# Designing a minibinder for GemA

The target is regulatory protein GemA from Hyphomicrobiales, or possibly one domain of it.

Target sequence: MPKKPKRDNAYYEAQLKHRFPAIHSDYRSGKYSSLREALITSGIKQPRSRLHELKNAWLKATAAEQREFLRWLNAQTAVMTGPSAPASGSGTTQVAVNRRLEAWATSRIRDIMNKRGLTIGDVMHEMGYKRLNASLGRALARRDQLQPDVISALERWLQANKSI

Starting binder: DDFDDDFDEDFDSEEELAEAFGKKFKKFLKKFKKSKKPYSKEEIEDLKIMRQATEAFLFEQEDKKLEKKYKKLYKKYDKLAEKVQ

The predicted pose of the binder on its target:
Amino acid sequence: MPKKPKRDNAYYEAQLKHRFPAIHSDYRSGKYSSLREALITSGIKQPRSRLHELKNAWLKATAAEQREFLRWLNAQTAVMTGPSAPASGSGTTQVAVNRRLEAWATSRIRDIMNKRGLTIGDVMHEMGYKRLNASLGRALARRDQLQPDVISALERWLQANKSI
Amino acid sequence: DDFDDDFDEDFDSEEELAEAFGKKFKKFLKKFKKSKKPYSKEEIEDLKIMRQATEAFLFEQEDKKLEKKYKKLYKKYDKLAEKVQ
Repeated sequence: MPKKPKRDNAYYEAQLKHRFPAIHSDYRSGKYSSLREALITSGIKQPRSRLHELKNAWLKATAAEQREFLRWLNAQTAVMTGPSAPASGSGTTQVAVNRRLEAWATSRIRDIMNKRGLTIGDVMHEMGYKRLNASLGRALARRDQLQPDVISALERWLQANKSI
Repeated sequence: DDFDDDFDEDFDSEEELAEAFGKKFKKFLKKFKKSKKPYSKEEIEDLKIMRQATEAFLFEQEDKKLEKKYKKLYKKYDKLAEKVQ
């Protein structure tokens, strides 16, 4: 296992004592319920984002709880995104502009994936790429630019799935 | 273990989340290898969920070390998924 510097309680308490000795004194006298509370008060640590808290909860959940959560989430997502009329993205509209996915293409890709039970890696594989090729996943999540060959493959993939 | 949710041990960083993900992966993999064909609908769904989760963590990583870690996990899930088919 590679040894990296540990940022354990001893490390953070030393930082607190060095940079904010008054807060450290208050922590030692029991003013704070935890070292983390003192660290946040001092500004050495930030409160975790809500997304980070959700990742924590998800990782701690049982398999059954994870299935239940995803079924609930997919039902909410399908209601909000699924029955979109294909008013945009009619046949002449490009899948991508400036090599970034258009909103209609993103929605259609996600809809097909949901209906067919596909992961992003499965879509990449169907297009002739390695499942671990990150380009589609990053484009869907962050609107990252796609290479032209991937855009062409997506056009073909969407045409092949037009009846889905 | 499956239900023991200790908030005092919450994961504070992306690296700690990745370590926790790896532990959950190893536990799932051991459990799945003890199962025998035919796999239940729940077991198949759990495998898909773990693959999807690995993708979600993988594709958001900007840190190349963490990205490589999730890629290794995904490859193992992908190989396991081939066996299930």

Every structure and outcome here comes from comparing computed models, not from measurement.

## F3P, F21L, M50A and E60R

Is binding lower or higher after these mutations?

Prediction: Much lower, with no reliable bound structure. In the parent sequence, helix 2's Glu60 pairs with the target's Lys55, so arginine may replace attraction with repulsion. The other mutations could also contribute.

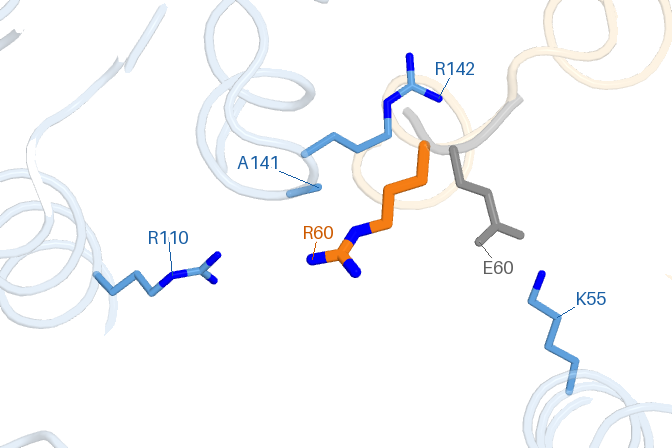
E60R, overlaid on the parent's pose near target Lys55, Arg110, Ala141 and Arg142, with the old side chain gray, the new orange and the target blue. Each close-up shows one of several predicted models, with close polar atoms joined by dashes; the discussion ignores those that don't recur across predictions.

## K48N, M50Q and Q52K

How does this set rate as a modification?

Prediction: Beneficial, most likely, and it becomes the parent sequence. In helix 2, Gln50 hydrogen-bonds to the target's Gln66, which methionine did not, plausibly helping. Asn48 gives up contact with the target's Gly117, while Lys52 grazes that same loop.

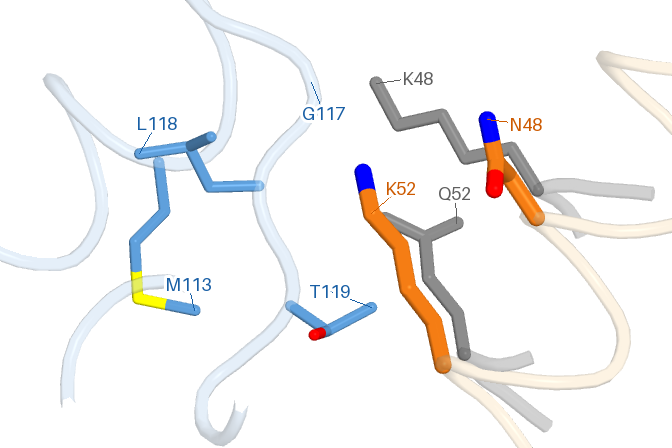
Q52K and K48N beside target Met113, Gly117, Leu118 and Thr119.

## E9D and A56Y

Should you expect these to boost binding?

Prediction: No, expect a decline. The binder's shortened loop residue 9 still brushes the target's Lys60 but no longer Asn56, and Tyr56 finds no steady partner. The binder's Asp12 loses its salt bridge to Arg36, a possible cost.

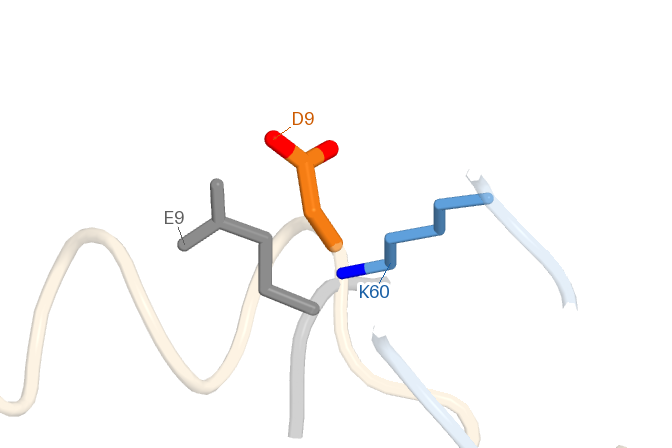
E9D near target Lys60.

## E9D, R51Q, F57E and E60Y

Could these give the binder a tighter hold?

Prediction: No, a looser hold, in a shifted pose. In helix 2, Gln51 forfeits arginine's salt bridge to the target's Asp122. Glu57 takes over pairing with the target's Lys55 as Tyr60 settles against Leu51, but this exchange apparently fails to compensate.

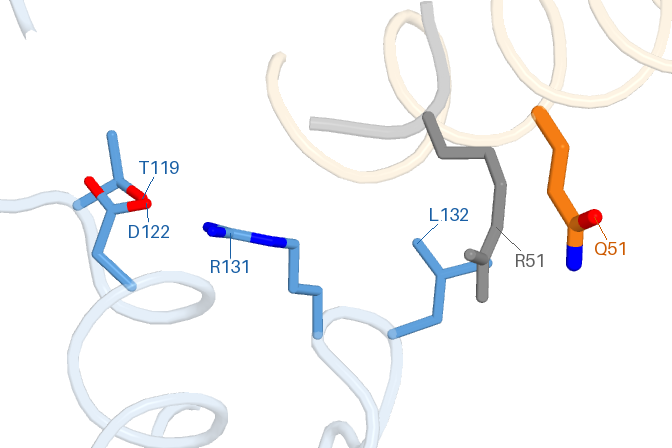
R51Q among target Thr119, Asp122, Arg131 and Leu132.

## F21L, E55A, K75R and D78I

Does binding fall or rise with these?

Prediction: It falls. The binder's Glu55 hydrogen-bonds to the target's Thr119 and the backbone of Ile120 and Gly121, where a helix start suits a carboxylate. Alanine loses all of this, a likely cost, though D78I also removes a salt bridge to the target's Arg131.

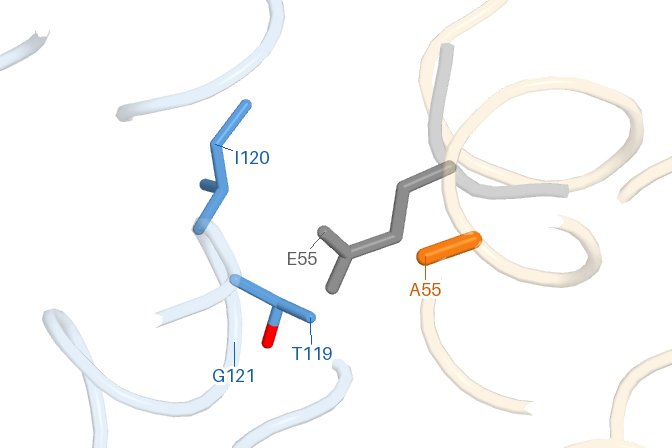
E55A facing target Thr119, Ile120 and Gly121.

## E9G and K64P

How would you rate this pair?

Prediction: Probably beneficial, and both are carried forward. Neither position gains contacts, but the binder's Asp5 and Phe7 form backbone hydrogen bonds with the target's Asn9, and Phe7 rests against Tyr12. Glycine's flexibility may let this loop settle, although Pro64 in helix 3 could also matter.

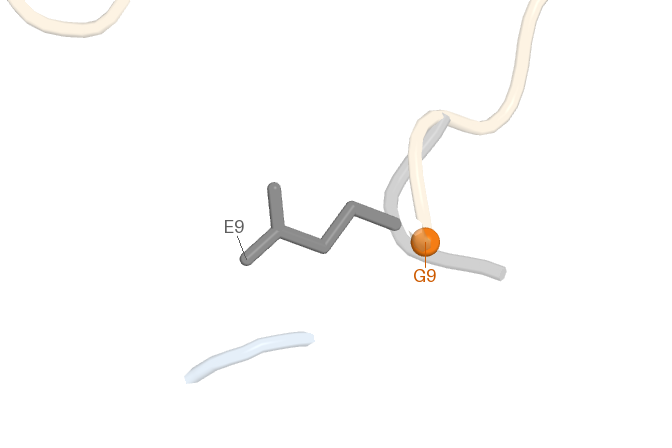
E9G, with the old binder overlaid on the new pose and no target residue close enough to draw.

## S13T and E67K

Is a boost likely from these?

Prediction: No, a decline. The binder's loop residue 13 only skims the target's His52 either way, while Lys67 in helix 3 loses glutamate's contact with Leu132. The binder's Glu55 also drops its hydrogen bond to Thr119, perhaps contributing.

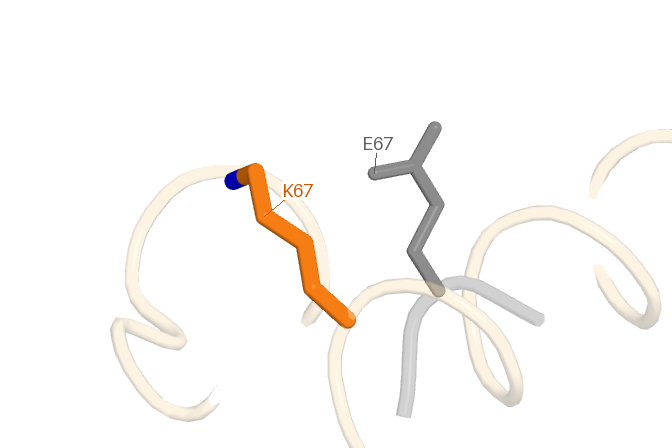
E67K, with the old binder overlaid on the new pose and no target residue within drawing range.

## D8G, F11K, E16R and R51A

Could these tighten the grip?

Prediction: No, it is far looser, and no dependable complex emerges. The parent's Asp8, Glu16 and Arg51 pair with the target's Lys6, Arg7 and Asp122 respectively, and its Phe11 lies against Asn56 and Leu59. Removing these while adding positive charge beside a basic surface probably explains the collapse.

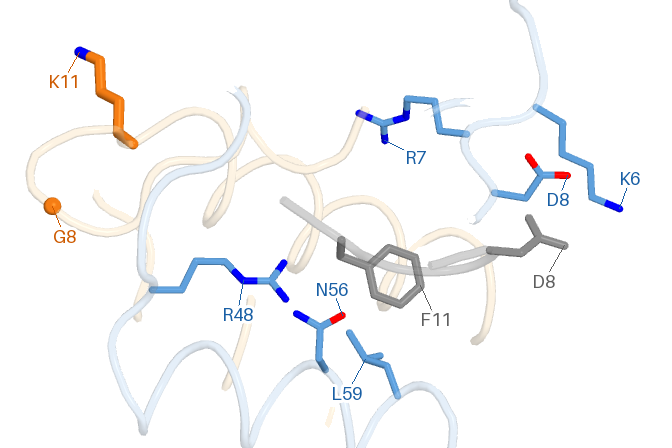
F11K and D8G, overlaid on the parent's pose near target Lys6, Arg7, Asp8, Arg48, Asn56 and Leu59.

## F21V, E67K, K75L and D78S

Is binding lower or higher with this combination?

Prediction: Higher, making this the parent sequence. In helix 3, Leu75 nestles against the target's Arg131 and Leu132, where lysine had no steady contact, and Ser78 touches Arg131 without the former salt bridge. The binder's Val21 keeps contact with Leu59 but not Trp58. The new nonpolar packing may outweigh these losses, and E67K is evidently tolerable in this company.

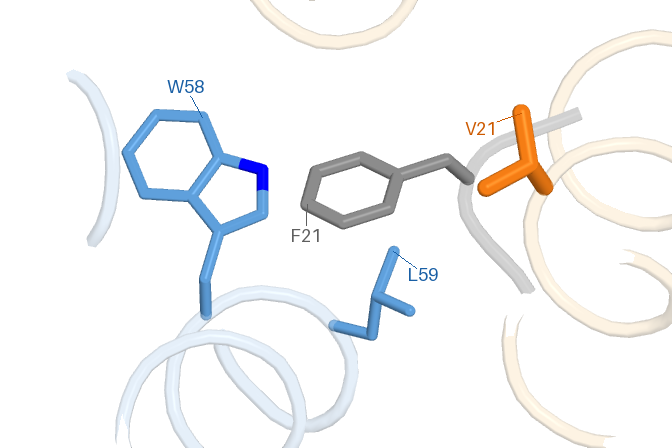
F21V beside target Trp58 and Leu59.

## N48K, A56L and S78E

How do these rate for binding?

Prediction: Most likely very harmful. Glu78 restores a salt bridge to the target's Arg131, but in helix 2, Lys48 loses the parent's contact with Gly117 and Leu56 finds no partner. The contacts do not readily explain so large a drop.

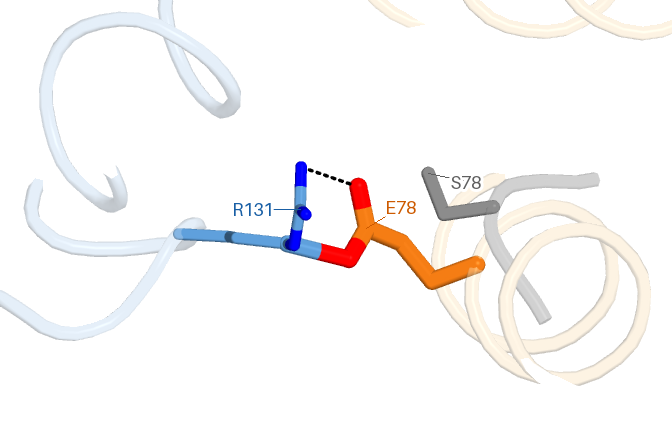
S78E next to target Arg131.

## F3A, E16D and L17Q

Should you expect stronger binding here?

Prediction: No, expect little change, so the parent stays. In helix 1, the shorter Asp16 loses the salt bridge to the target's Arg7, while Gln17 adds hydrogen bonds to Asn56 and the His52 backbone. These effects may cancel. The binder's residue 3 has no steady contact either way.

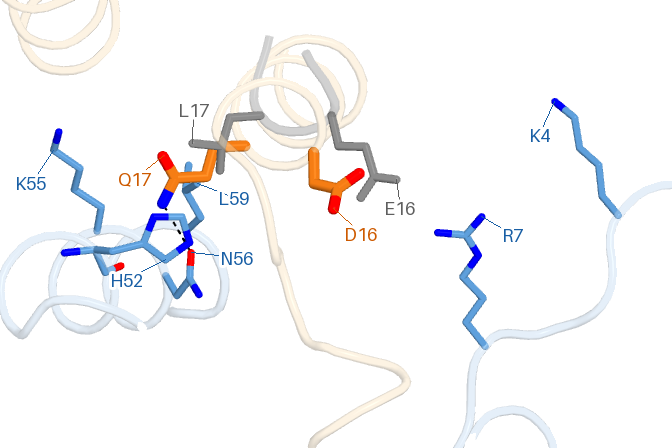
L17Q and E16D near target Lys4, Arg7, His52, Lys55, Asn56 and Leu59.

## D10T, K24L and A53R

Might these hold the target more tightly?

Prediction: No, more loosely. The binder's loop residue Asp10 attracts the target's Arg36, Arg48 and Lys60, whereas neutral threonine merely touches Arg48. The binder's Leu24 and Arg53 gain contacts around Leu59, seemingly too little in return.

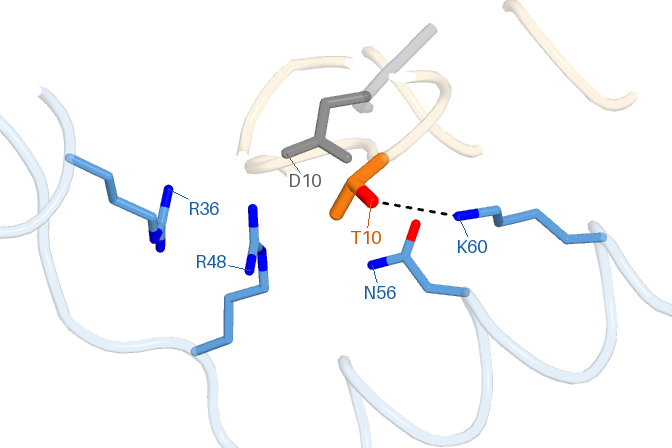
D10T among target Arg36, Arg48, Asn56 and Lys60.

## G9D, E15D, E19K and D46E

Does binding go down or up after these?

Prediction: Down. The binder's Glu46 preserves the salt bridge to the target's Arg67, and helix 1 positions 15 and 19 remain unengaged. With glycine gone from the loop, the binder's Asp5 loses its bonds to Asn9 and Arg36. Aspartate may suit position 9 poorly, though it is never tested alone.

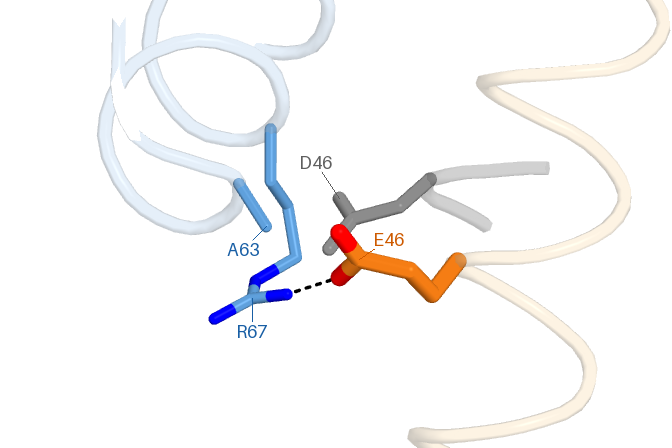
D46E beside target Ala63 and Arg67.

## D12E and E42N

How do you rate these two mutations?

Prediction: Neutral, most likely, and the parent is kept. The binder's Glu12 still pairs with the target's Lys45 and Arg48, exchanging Arg7 for Arg36, so either acid seems to fit. The binder's Asn42 leans on Arg67 as glutamate did.

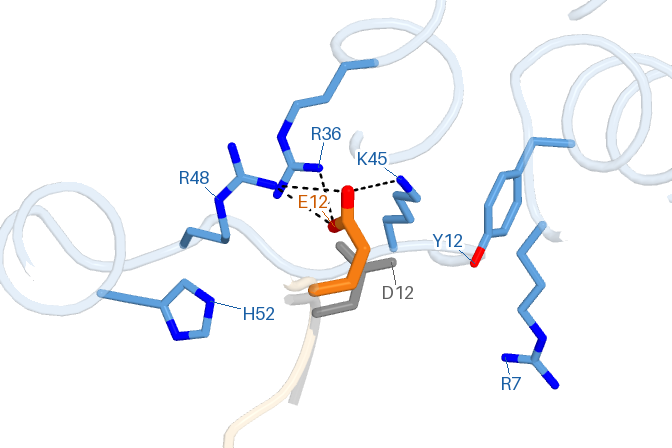
D12E among target Arg7, Tyr12, Arg36, Lys45, Arg48 and His52.

## E14I, E16Q, E55K and E82A

Would you expect a boost from these?

Prediction: No, a steep decline, without a credible binding pose. The parent's Glu14, Glu16 and Glu82 pair with the target's Lys55, Arg7 and Arg131 respectively. Those charges disappear, and lysine at binder position 55 cannot accept backbone hydrogen bonds from Ile120 and Gly121. Any of these losses could matter.

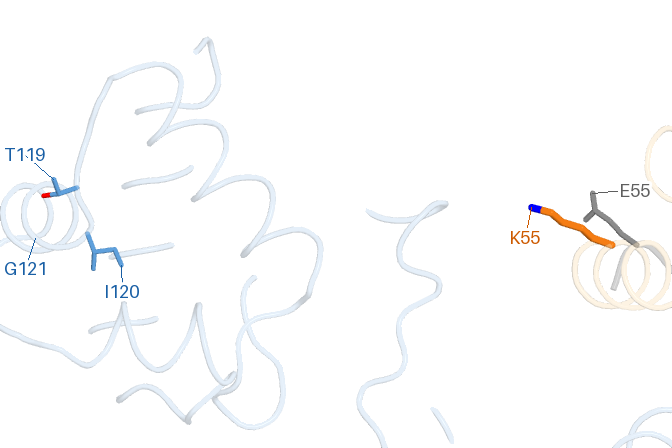
E55K, overlaid on the parent's pose at target Thr119, Ile120 and Gly121.

## D5E and F57I

Could this pair tighten the hold?

Prediction: No, it loosens. The binder's Glu5 only grazes the target's Asn9, losing aspartate's bonds to Asn9, Leu35 and Arg36. In helix 2, Ile57 loses phenylalanine's packing against the target's Lys55, Trp58 and Leu59. Shape seems to matter even when charge or hydrophobicity is conserved.

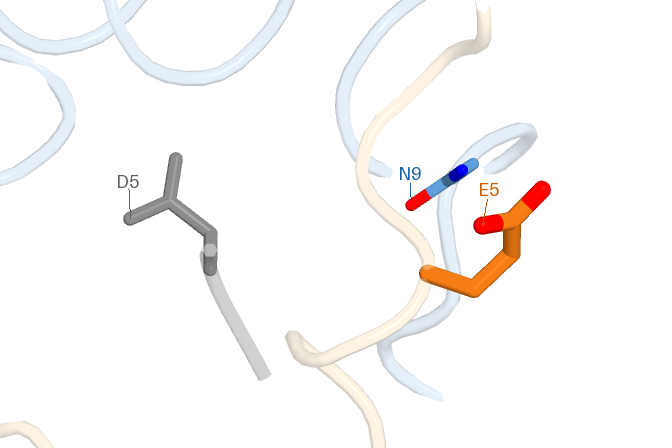
D5E near target Asn9, with the old binder overlaid on the new pose.

## What GemA wants from a binder

The best design carries E9G, F21V, K48N, M50Q, Q52K, K64P, E67K, K75L and D78S. It is predicted to bind far better than the starting binder, with a confidently modelled interface.

Final sequence: DDFDDDFDGDFDSEEELAEAVGKKFKKFLKKFKKSKKPYSKEEIEDLNIQRKATEAFLFEQEDPKLKKKYKKLYLKYSKLAEKVQ

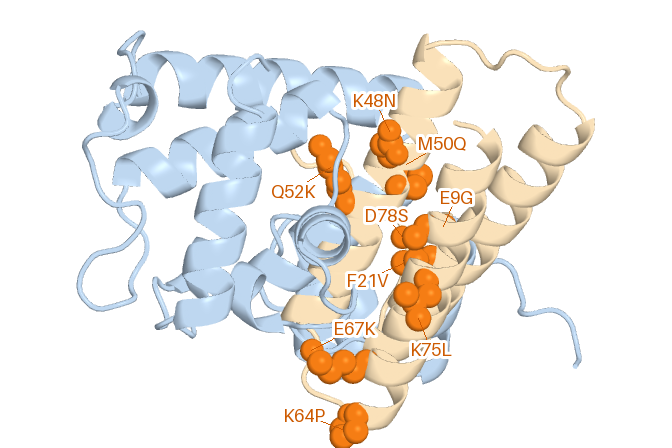
The final complex, with the target pale blue, the binder pale orange and side chains changed from the start as orange spheres.

Because mutations come in groups, preferences at single positions remain inferences. The predictions favor an acidic, flexible opening loop, with binder Asp5, Asp6, Asp10 and an acid at 12 facing the target's Arg36, Lys45, Arg48 and Lys60, and glycine at 9. Binder Phe7 and Phe11 supply aromatic packing there.

Along the helices, they favor nonpolar binder residues Val21, Ile49 and Phe57 around the target's Trp58 and Leu59, and Tyr74 and Leu75 against Arg131 and Leu132. Polar partners matter too: binder Glu14 and Glu60 for the target's Lys55, an acid at 46 for Arg67, Gln50 for Gln66, Arg51 for Asp122, and Glu55 for the backbone of Ile120 and Gly121.

The predictions disfavor variants that strip or reverse these charges, shrink Phe57, put aspartate at binder position 9 or add bulk at 56. An extra salt bridge does not guarantee a predicted gain.